Designing a minibinder against a VOC domain-containing protein

The target is a VOC domain-containing protein from Actinomycetes.

Target sequence: MTVHARLTTITIDCAAPKVLAQFYRDLTGWEITHSDADSAGVGDGPIQLAFQRIDGYESLRWPEDRAHAHLDLAVADVDAATERLLSLGATKPPFQPGQEEWTVLLDPEGHPFCIAKA

Starting binder: MSRRELMRELRRFARRKRRRILESGASQEEMQIMNERYVAEARRRFPGATESDVRRAFTEAFLLPDGPDDR

Predicted structure:
């Protein structure tokens, strides 16, 4: 028998919630759901990404450190999206095991995420 | 070999190569050179896998925690 839970929010720990919410807003086109010093979020109606401030937050060092979870996002054009995301504060590690098929980027706080062509 | 078995073996191969790369102390540029050789080897050893399958397996190997076979 299925419980039928509904996913509403994925919460990501961070140092600067407003910075990440703006970054992911610009990445996804979703709307800011809330924004203050301790918490901020973006959502598309049914689902929200929330960013929760943690005192002493330390960024991952990818690829030496591995995430336990990461976002995979589809984009129309990987090269164009990458250029735009870099201008918004992402970084692109020189090491790219997936090349253009699966590009790893880091958000402004070092969380790895992947983009691939839709 | 079924597609499920193919992908399982490909992911295992990629995780073993990830370990070798990380243990090498290489710079990220050197890691890229090593990874490309291993991707080419995987393409030969797993001819039923597409380039996309292989690239995904290697990307996942660097994003996910070690599994039981990696200890």
């Amino acid at each position: 028998m299925t419980v039928h839970a509904r996913l509403t929010t994925i919460t990501i720990d961070c140092a600067a919630p407003k910075v990440l919410a703006q970054f992911y807003r610009d990445l996804t086109g979703w709307e800011i759901t809330h924004s203050d010093a301790d918490s901020a979020g973006v959502g598309d109606g049914p689902i929200q990404l929330a960013f929760q401030r943690i005192d002493g937050y330390e960024s991952l060092r990818w690829p030496e450190d591995r995430a336990h979870a990461h976002l995979d996002l589809a984009v129309a054009d990987v090269d164009a999206a990458t250029e735009r995301l870099l201008s918004l504060g992402a970084t692109k590690p020189p090491f790219q095991p997936g090349q253009e098929e699966w590009t790893v980027l880091l958000d402004p706080e070092g969380h790895p995420f992947c983009i691939a062509k839709a | 070999m079924s597609r499920r078995e193919l992908m399982r073996e490909l992911r295992r191969f990629a995780r073993r190569k990830r370990r070798r790369i990380l243990e090498s102390g290489a710079s990220q540029e050197e890691m890229q050179i090593m990874n490309e050789r291993y991707v080419a080897e995987a393409r030969r050893r797993f001819p039923g896998a597409t380039e996309s399958d292989v690239r995904r397996a290697f990307t996942e190997a660097f994003l996910l925690p070690d599994g039981p076979d990696d200890r």

Every structure and binding effect described here comes from prediction rather than measurement.

Problem, round 1: Binder L63, in helix 3, rests against target W62, H70 and P112 and shares a backbone hydrogen bond with target A67. What does L63M do?

Solution: The variant is expected to be a stronger binder and becomes the current lead. M63 gives up the hydrogen bond but keeps the packing, adding target V104, F113 and C114, while binder L22 meets target P63. The longer, flexible methionine probably reaches further into this largely hydrophobic pocket.

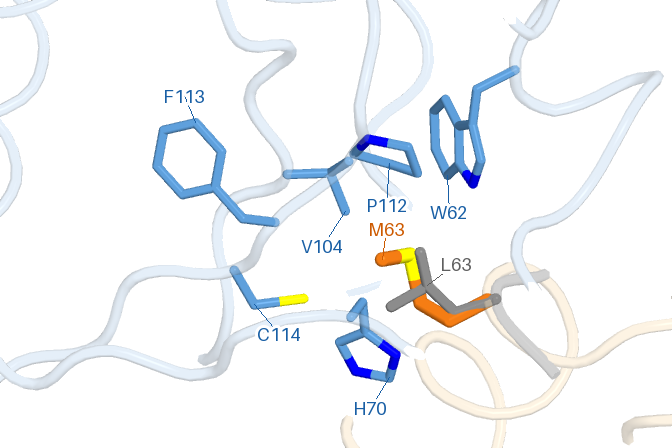
L63M beside target W62, H70, V104, P112, F113 and C114, with the old side chain gray, the new one orange and target residues blue. Only one of the repeated predictions is pictured each time, with dashes for its possible hydrogen bonds; the description keeps to bonds found in a majority of the models.

Problem, round 2: Binder R56, also in helix 3, lies against target W102. How does R56K fare?

Solution: The prediction is about level, so R56 stays. Lysine still touches target W102, suggesting that either long, positive side chain suits the aromatic ring.

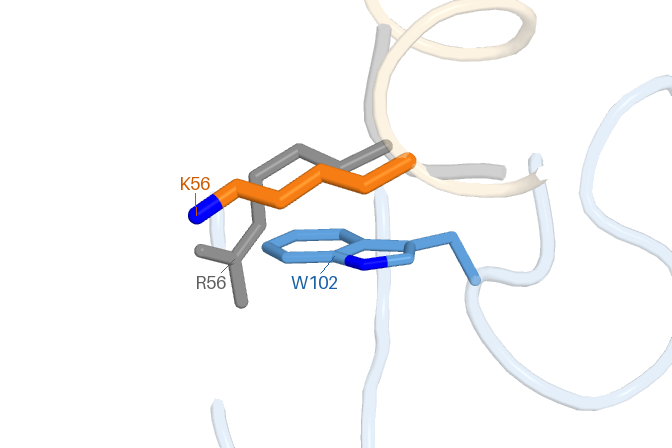
R56K next to target W102.

Problem, round 3: In helix 2, binder N35 touches target F95 and P97 and hydrogen-bonds to the latter's backbone, while binder E36 hydrogen-bonds to target Q99. In helix 3, binder S52 grazes target E101. What follows from N35L, E36R and S52T?

Solution: The trio comes out behind in the prediction and is dropped. L35 keeps only the packing, R36 has no steady partner, and T52 remains marginal. Binder R55 trades target P97 and G98 for a salt bridge with E101, and binder R56 leaves target W102. These losses may outweigh the new charge pair.

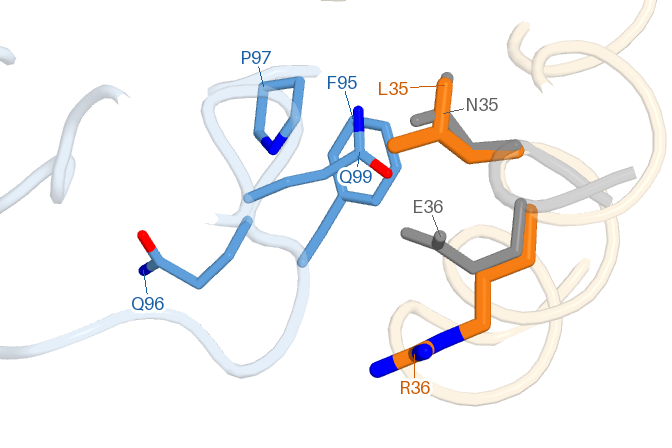
N35L and E36R with target F95, Q96, P97 and Q99.

Problem, round 4: Binder L22, in helix 1, touches target P63, binder N35 sits on target F95 and P97, and the backbone of binder loop residue L64 hydrogen-bonds to target R66. What about L22M, N35L and L64Q?

Solution: This set comes out ahead in the prediction and is carried forward. M22 shifts to target E64, L35 covers target F95 and P97 without the hydrogen bond, and Q64 preserves the backbone link. Leucine plausibly suits those nonpolar rings, but it also appeared in round 3's losing set, so it cannot be singled out.

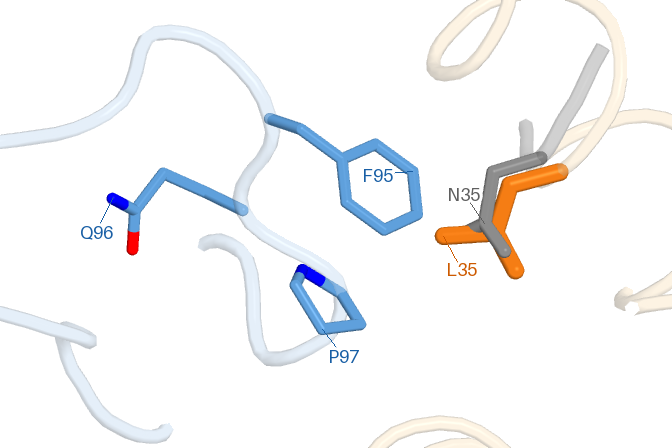
N35L with target F95, Q96 and P97.

Problem, round 5: Binder R18, in helix 1, lies against the similarly charged target R66. Binder M63 occupies its pocket, and binder loop residue P65 touches target H68. What happens with R18W, M63F and P65L?

Solution: The result is expected to be a far weaker binder and is discarded. No reliable bound arrangement emerges, so there are no contacts to interpret. A rigid phenylalanine might fit the pocket poorly, though either other mutation could be responsible.

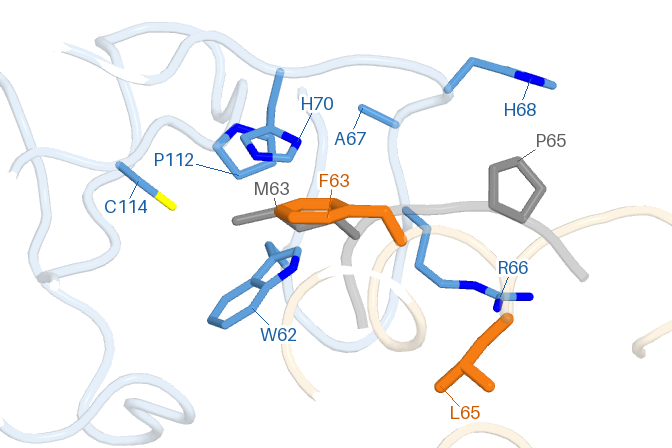
M63F and P65L, laid onto the earlier design's pose, near target W62, H68, H70 and P112.

Problem, round 6: Binder E29, in helix 2, contacts target P94, and binder E51, in helix 3, brushes target E101. How do E29L and E51W compare?

Solution: They come out far behind in the prediction, and neither is kept. L29 only skims target P94, while W51 settles against target E101. Binder F62 loses its packing with target W62, and binder M63 its backbone bond to target A67. Helix 3 may be displaced, though the contacts do not fully explain so large a drop.

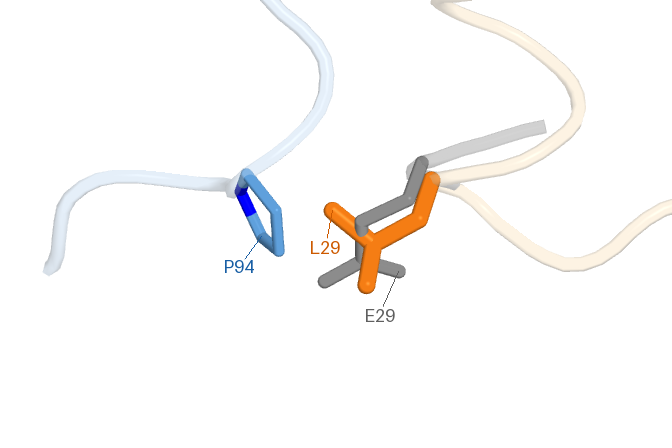
E29L beside target P94.

Problem, round 7: Binder Q28, in helix 2, touches target P63, P94 and F95 and hydrogen-bonds to the F95 backbone. Binder R18 neighbors target R66, and binder S52 now hydrogen-bonds to target E101. What do R18K, Q28M and S52D bring?

Solution: A much weaker binder is expected, so the current lead stands. The variant cannot be placed with confidence. Methionine cannot reproduce glutamine's side-chain hydrogen bonding, and aspartate could repel target E101, but both explanations are tentative.

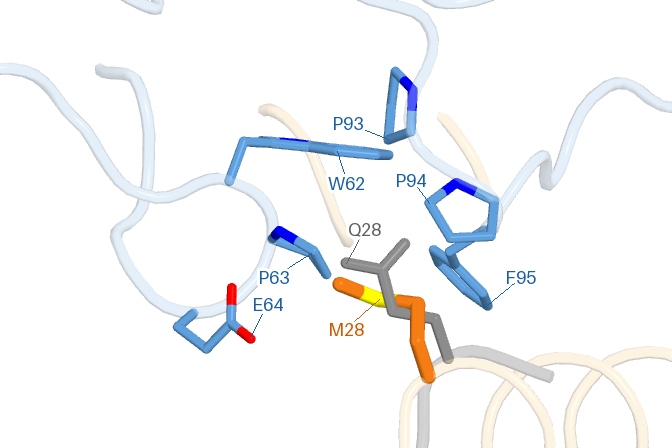
Q28M near target P63, P94 and F95.

Problem, round 8: Binder S52 hydrogen-bonds to target E101, and binder P65 leans on target H68. Where do S52T and P65A take the design?

Solution: It comes out ahead in the prediction, and both mutations join the current lead. Those contacts survive, A65 adds a backbone hydrogen bond with target A67, and binder D70 forms a salt bridge with target R66. Replacing proline frees a backbone NH, which may help the loop settle, although binder E51 now sits near the like charge of target E101.

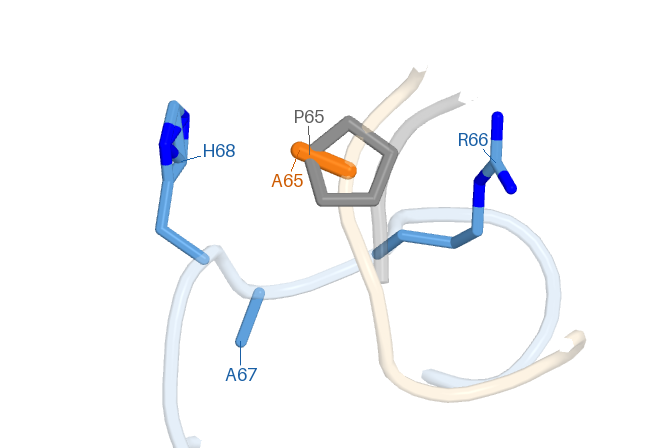
P65A alongside target R66, A67 and H68.

Problem, round 9: Binder R56 still rests on target W102. What does R56K do in this newer background?

Solution: Predicted binding is essentially unchanged, and arginine is retained. Lysine again keeps the contact, so arginine's particular head group seems unnecessary here.

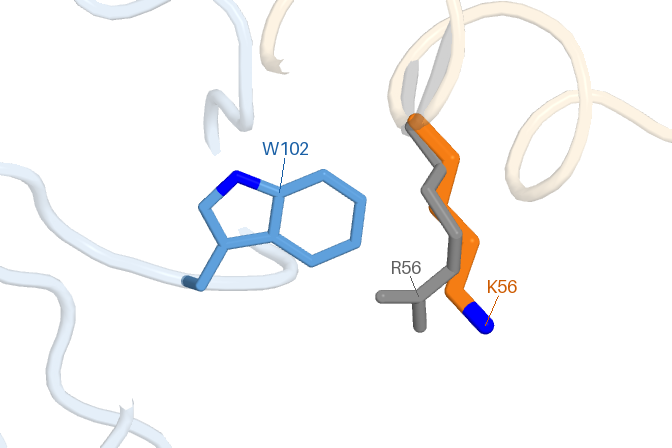
R56K with target W102.

Problem, round 10: Along helix 3, binder E51 sits near target E101. Binder R55 touches target P97, G98, Q99 and W102, hydrogen-bonding to the P97 backbone. Binder T59 touches target P97 and W102, hydrogen-bonding to the latter. What comes of E51G, R55V and T59L?

Solution: The combination is expected to be a stronger binder and becomes the current lead. G51 has no steady contact, V55 lies against target G98, E101 and W102, and L59 spans target P97, G98, W102 and C114. Binder T52, F62 and M63 also gain packing. Closer nonpolar contact and relief of charge repulsion probably compensate for the lost hydrogen bonds.

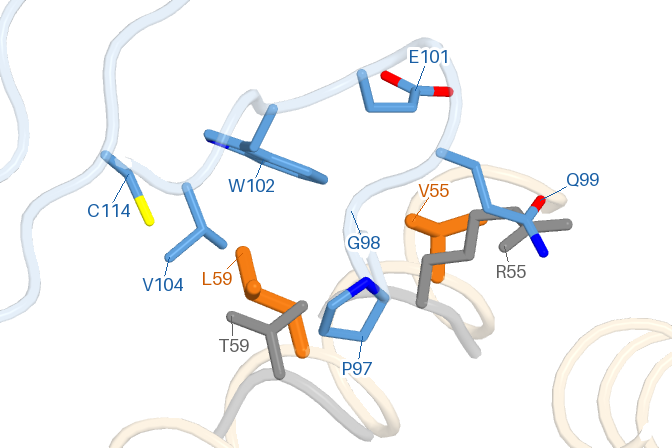
R55V and T59L among target P97, G98, E101, W102 and C114.

Problem, round 11: Binder L35 and F62 both contact target F95 and P97, and the backbone of F62, in helix 3, hydrogen-bonds to target W62. Binder R56 touches target W102. How do L35M, R56K and F62L fare?

Solution: They fall far behind in the prediction and are set aside. The model finds no trustworthy pose. Since R56K alone was neutral earlier, suspicion falls on the other two mutations, which may disturb the packing around target F95 and P97.

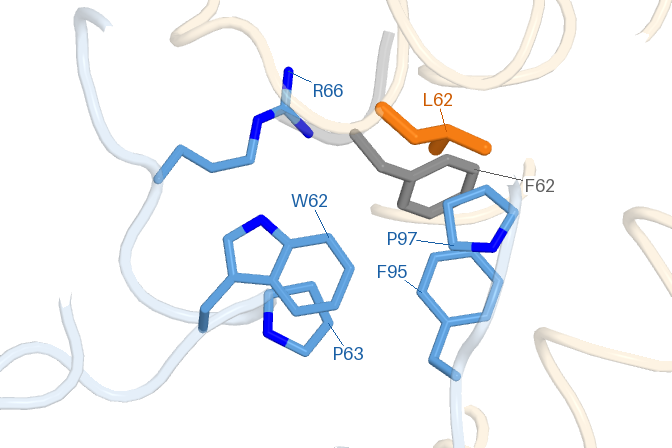
F62L near target W62, F95 and P97.

Problem, round 12: With binder R56 lying against target W102, what is the effect of R56P?

Solution: This variant is expected to be a weaker binder, so R56 remains. P56 merely grazes target E101, binder T52 and V55 lose target W102, and T52 loses its hydrogen bond to target E101. Proline lacks both reach and a backbone NH, so it probably removes a contact while distorting the helix.

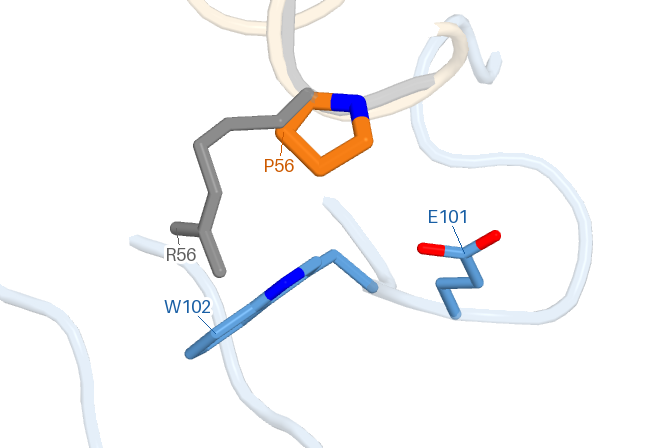
R56P beside target E101 and W102.

Problem, round 13: Binder Q28 touches target P94 and F95, bonding to the F95 backbone. In the loop, binder Q64 contacts target R66 and H70, while binder A65 touches target R66 and pairs with the target A67 backbone. What about Q28G, Q64F and A65I?

Solution: The prediction puts them behind, and the current lead holds. G28 is left with only glancing contact, and binder E29 and Q32 lose packing too. F64 gains no partners, while I65 touches target R66, A67 and H68 but loses the backbone bond. Extra loop bulk apparently cannot replace what is lost.

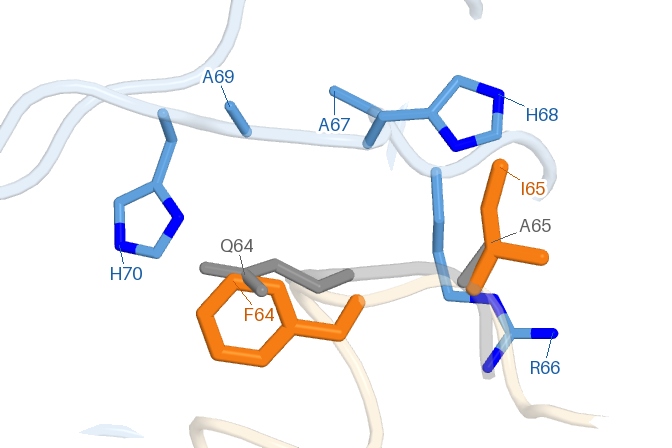
Q64F and A65I along target R66 through H70.

Problem, round 14: Binder L59 spans target P97, G98, W102 and C114. Binder M63 reaches target V104 and C114 in its pocket, and binder Q64 touches target H70. What happens on restoring the starting residues with L59T, M63L and Q64L?

Solution: The design comes out far behind in the prediction and is rejected. T59 hydrogen-bonds to target P97 and W102 but loses G98 and C114. L63 regains the target A67 bond but misses V104 and C114, and L64 leaves target H70. Packing here appears to be worth more than added hydrogen bonds.

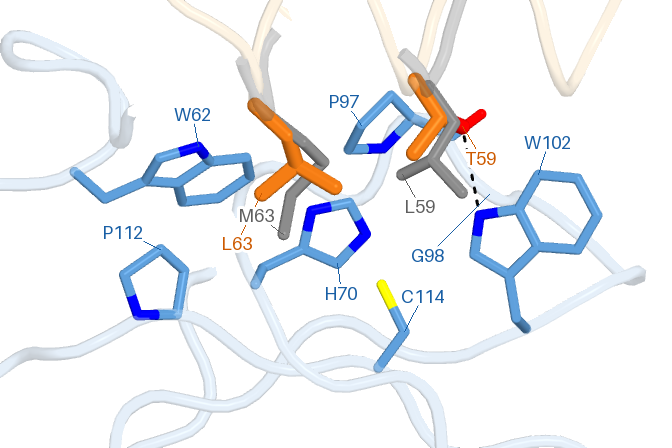
M63L and L59T with target W62, H70, P97, W102 and C114.

Problem, round 15: Binder M31, in helix 2, touches target F95, and binder F62 touches target F95 and P97. What do M31Y and F62V do together?

Solution: The pair is expected to make a far weaker binder and is not adopted. Its placement on the target is uncertain. Tyrosine might crowd target F95 while valine leaves a gap, but their effects cannot be separated.

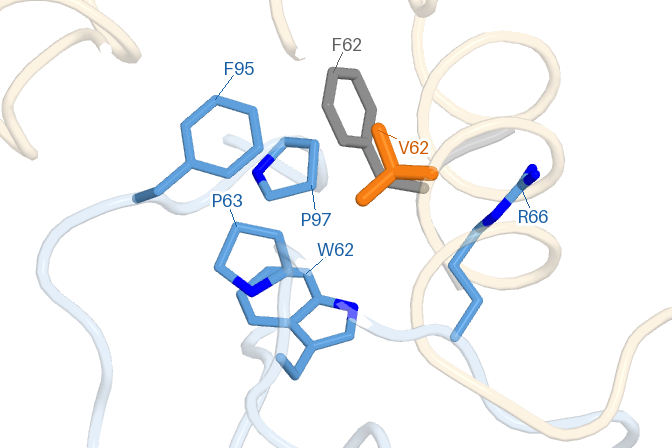
F62V, laid onto the earlier design's pose, near target W62, F95 and P97.

Problem, round 16: Binder T52 and V55 both touch target E101 and W102, and binder M63 extends to target C114. How do the reversions T52S, V55R and M63L compare?

Solution: They come out behind in the prediction, leaving the current lead in place. S52 keeps only its hydrogen bond, R55 regains the target P97 backbone, and L63 falls short of target C114. Binder L59 also loses target P97 and G98. Again, restored polar contacts seem a poor exchange for packing.

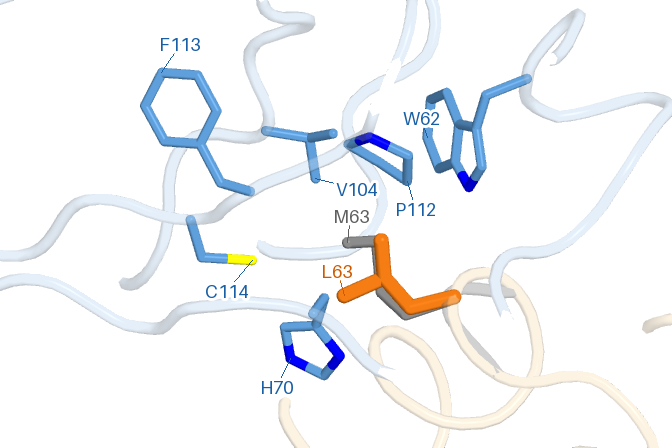
M63L amid target W62, H70, V104, P112 and C114.

Problem, round 17: Binder M31 rests against target F95. What does M31V do alone?

Solution: A much weaker binder is expected, and methionine stays. Valine still touches target F95, so the contacts do not explain the drop. Its shorter, beta-branched side chain may cover the ring less well or destabilize helix 2.

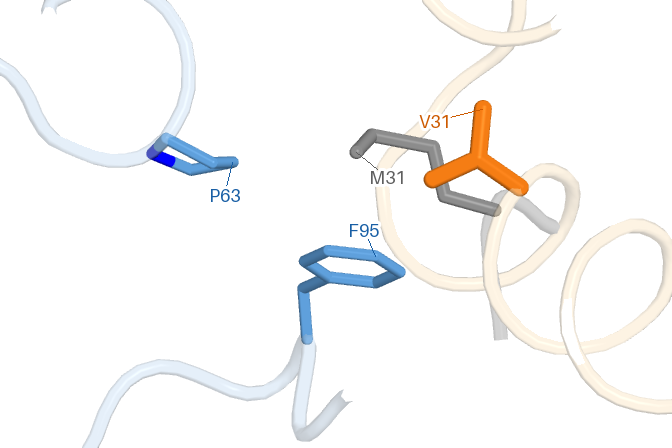
M31V near target P63 and F95.

Problem, round 18: Binder Q28 engages target P94 and F95, binder L35 covers target F95 and P97, and binder L59 stretches from target P97 to C114. What results from Q28S, L35A and L59T?

Solution: The set comes out far behind in the prediction and is dropped. S28 retains only target P94, and A35 only target F95. T59 hydrogen-bonds to target P97, G98 and W102 but packs against W102 alone. The smaller side chains probably leave this target loop poorly covered.

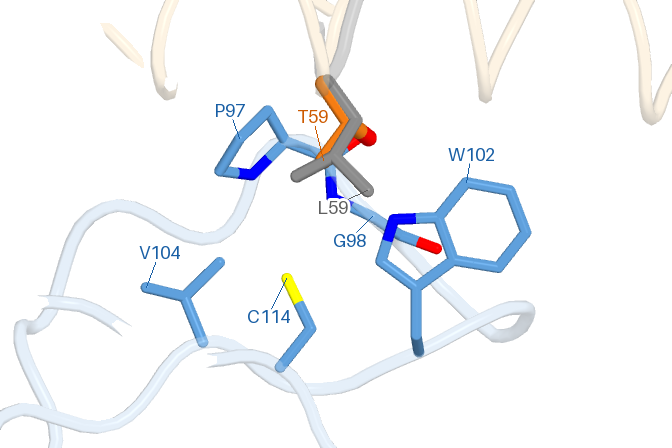
L59T with target P97, G98, W102 and C114.

The best design overall is the one from round 10, which is expected to be a far stronger binder than the start and has a confidently predicted interface. It carries L22M, N35L, E51G, S52T, R55V, T59L, L63M, L64Q and P65A.

Final binder: MSRRELMRELRRFARRKRRRIMESGASQEEMQIMLERYVAEARRRFPGATGTDVVRAFLEAFMQADGPDDR

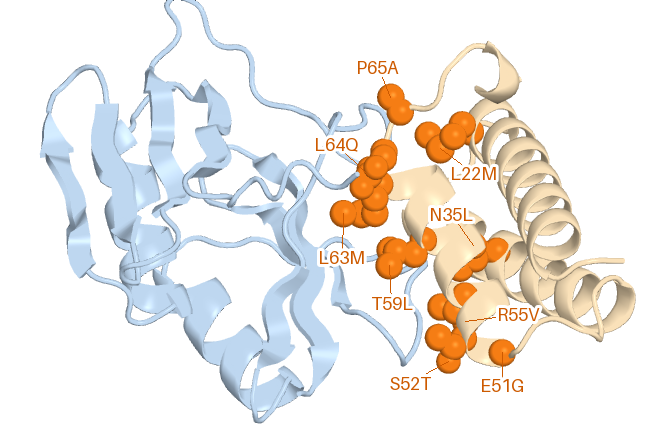
The final complex, with the target pale blue, the binder pale orange and side chains that differ from the start as orange spheres.

The predictions favor a binder that covers the target loop from P94 to W102 and reaches into the neighboring pocket. On the binder, that means a long, flexible methionine at 63 for target V104 and C114, with leucine at 59 and valine at 55 beside target W102. Around target F95 and P97, they favor binder M31, L35 and an aromatic F62, with binder Q28 and Q32 hydrogen-bonding to the target backbone. Single mutations support the methionines at 31 and 63, while the other preferences are inferred from grouped mutations or contacts.

At the edges, the predictions favor arginine or lysine at binder position 56, a small hydroxyl-bearing residue at 52, and alanine at 65, whose backbone can pair with target A67. They disfavor proline at 56 and valine at 31 and, less certainly, acidic residues near target E101 and extra bulk in the binder loop. Above all, they argue against giving up close hydrophobic packing along helix 3 in return for more hydrogen bonds.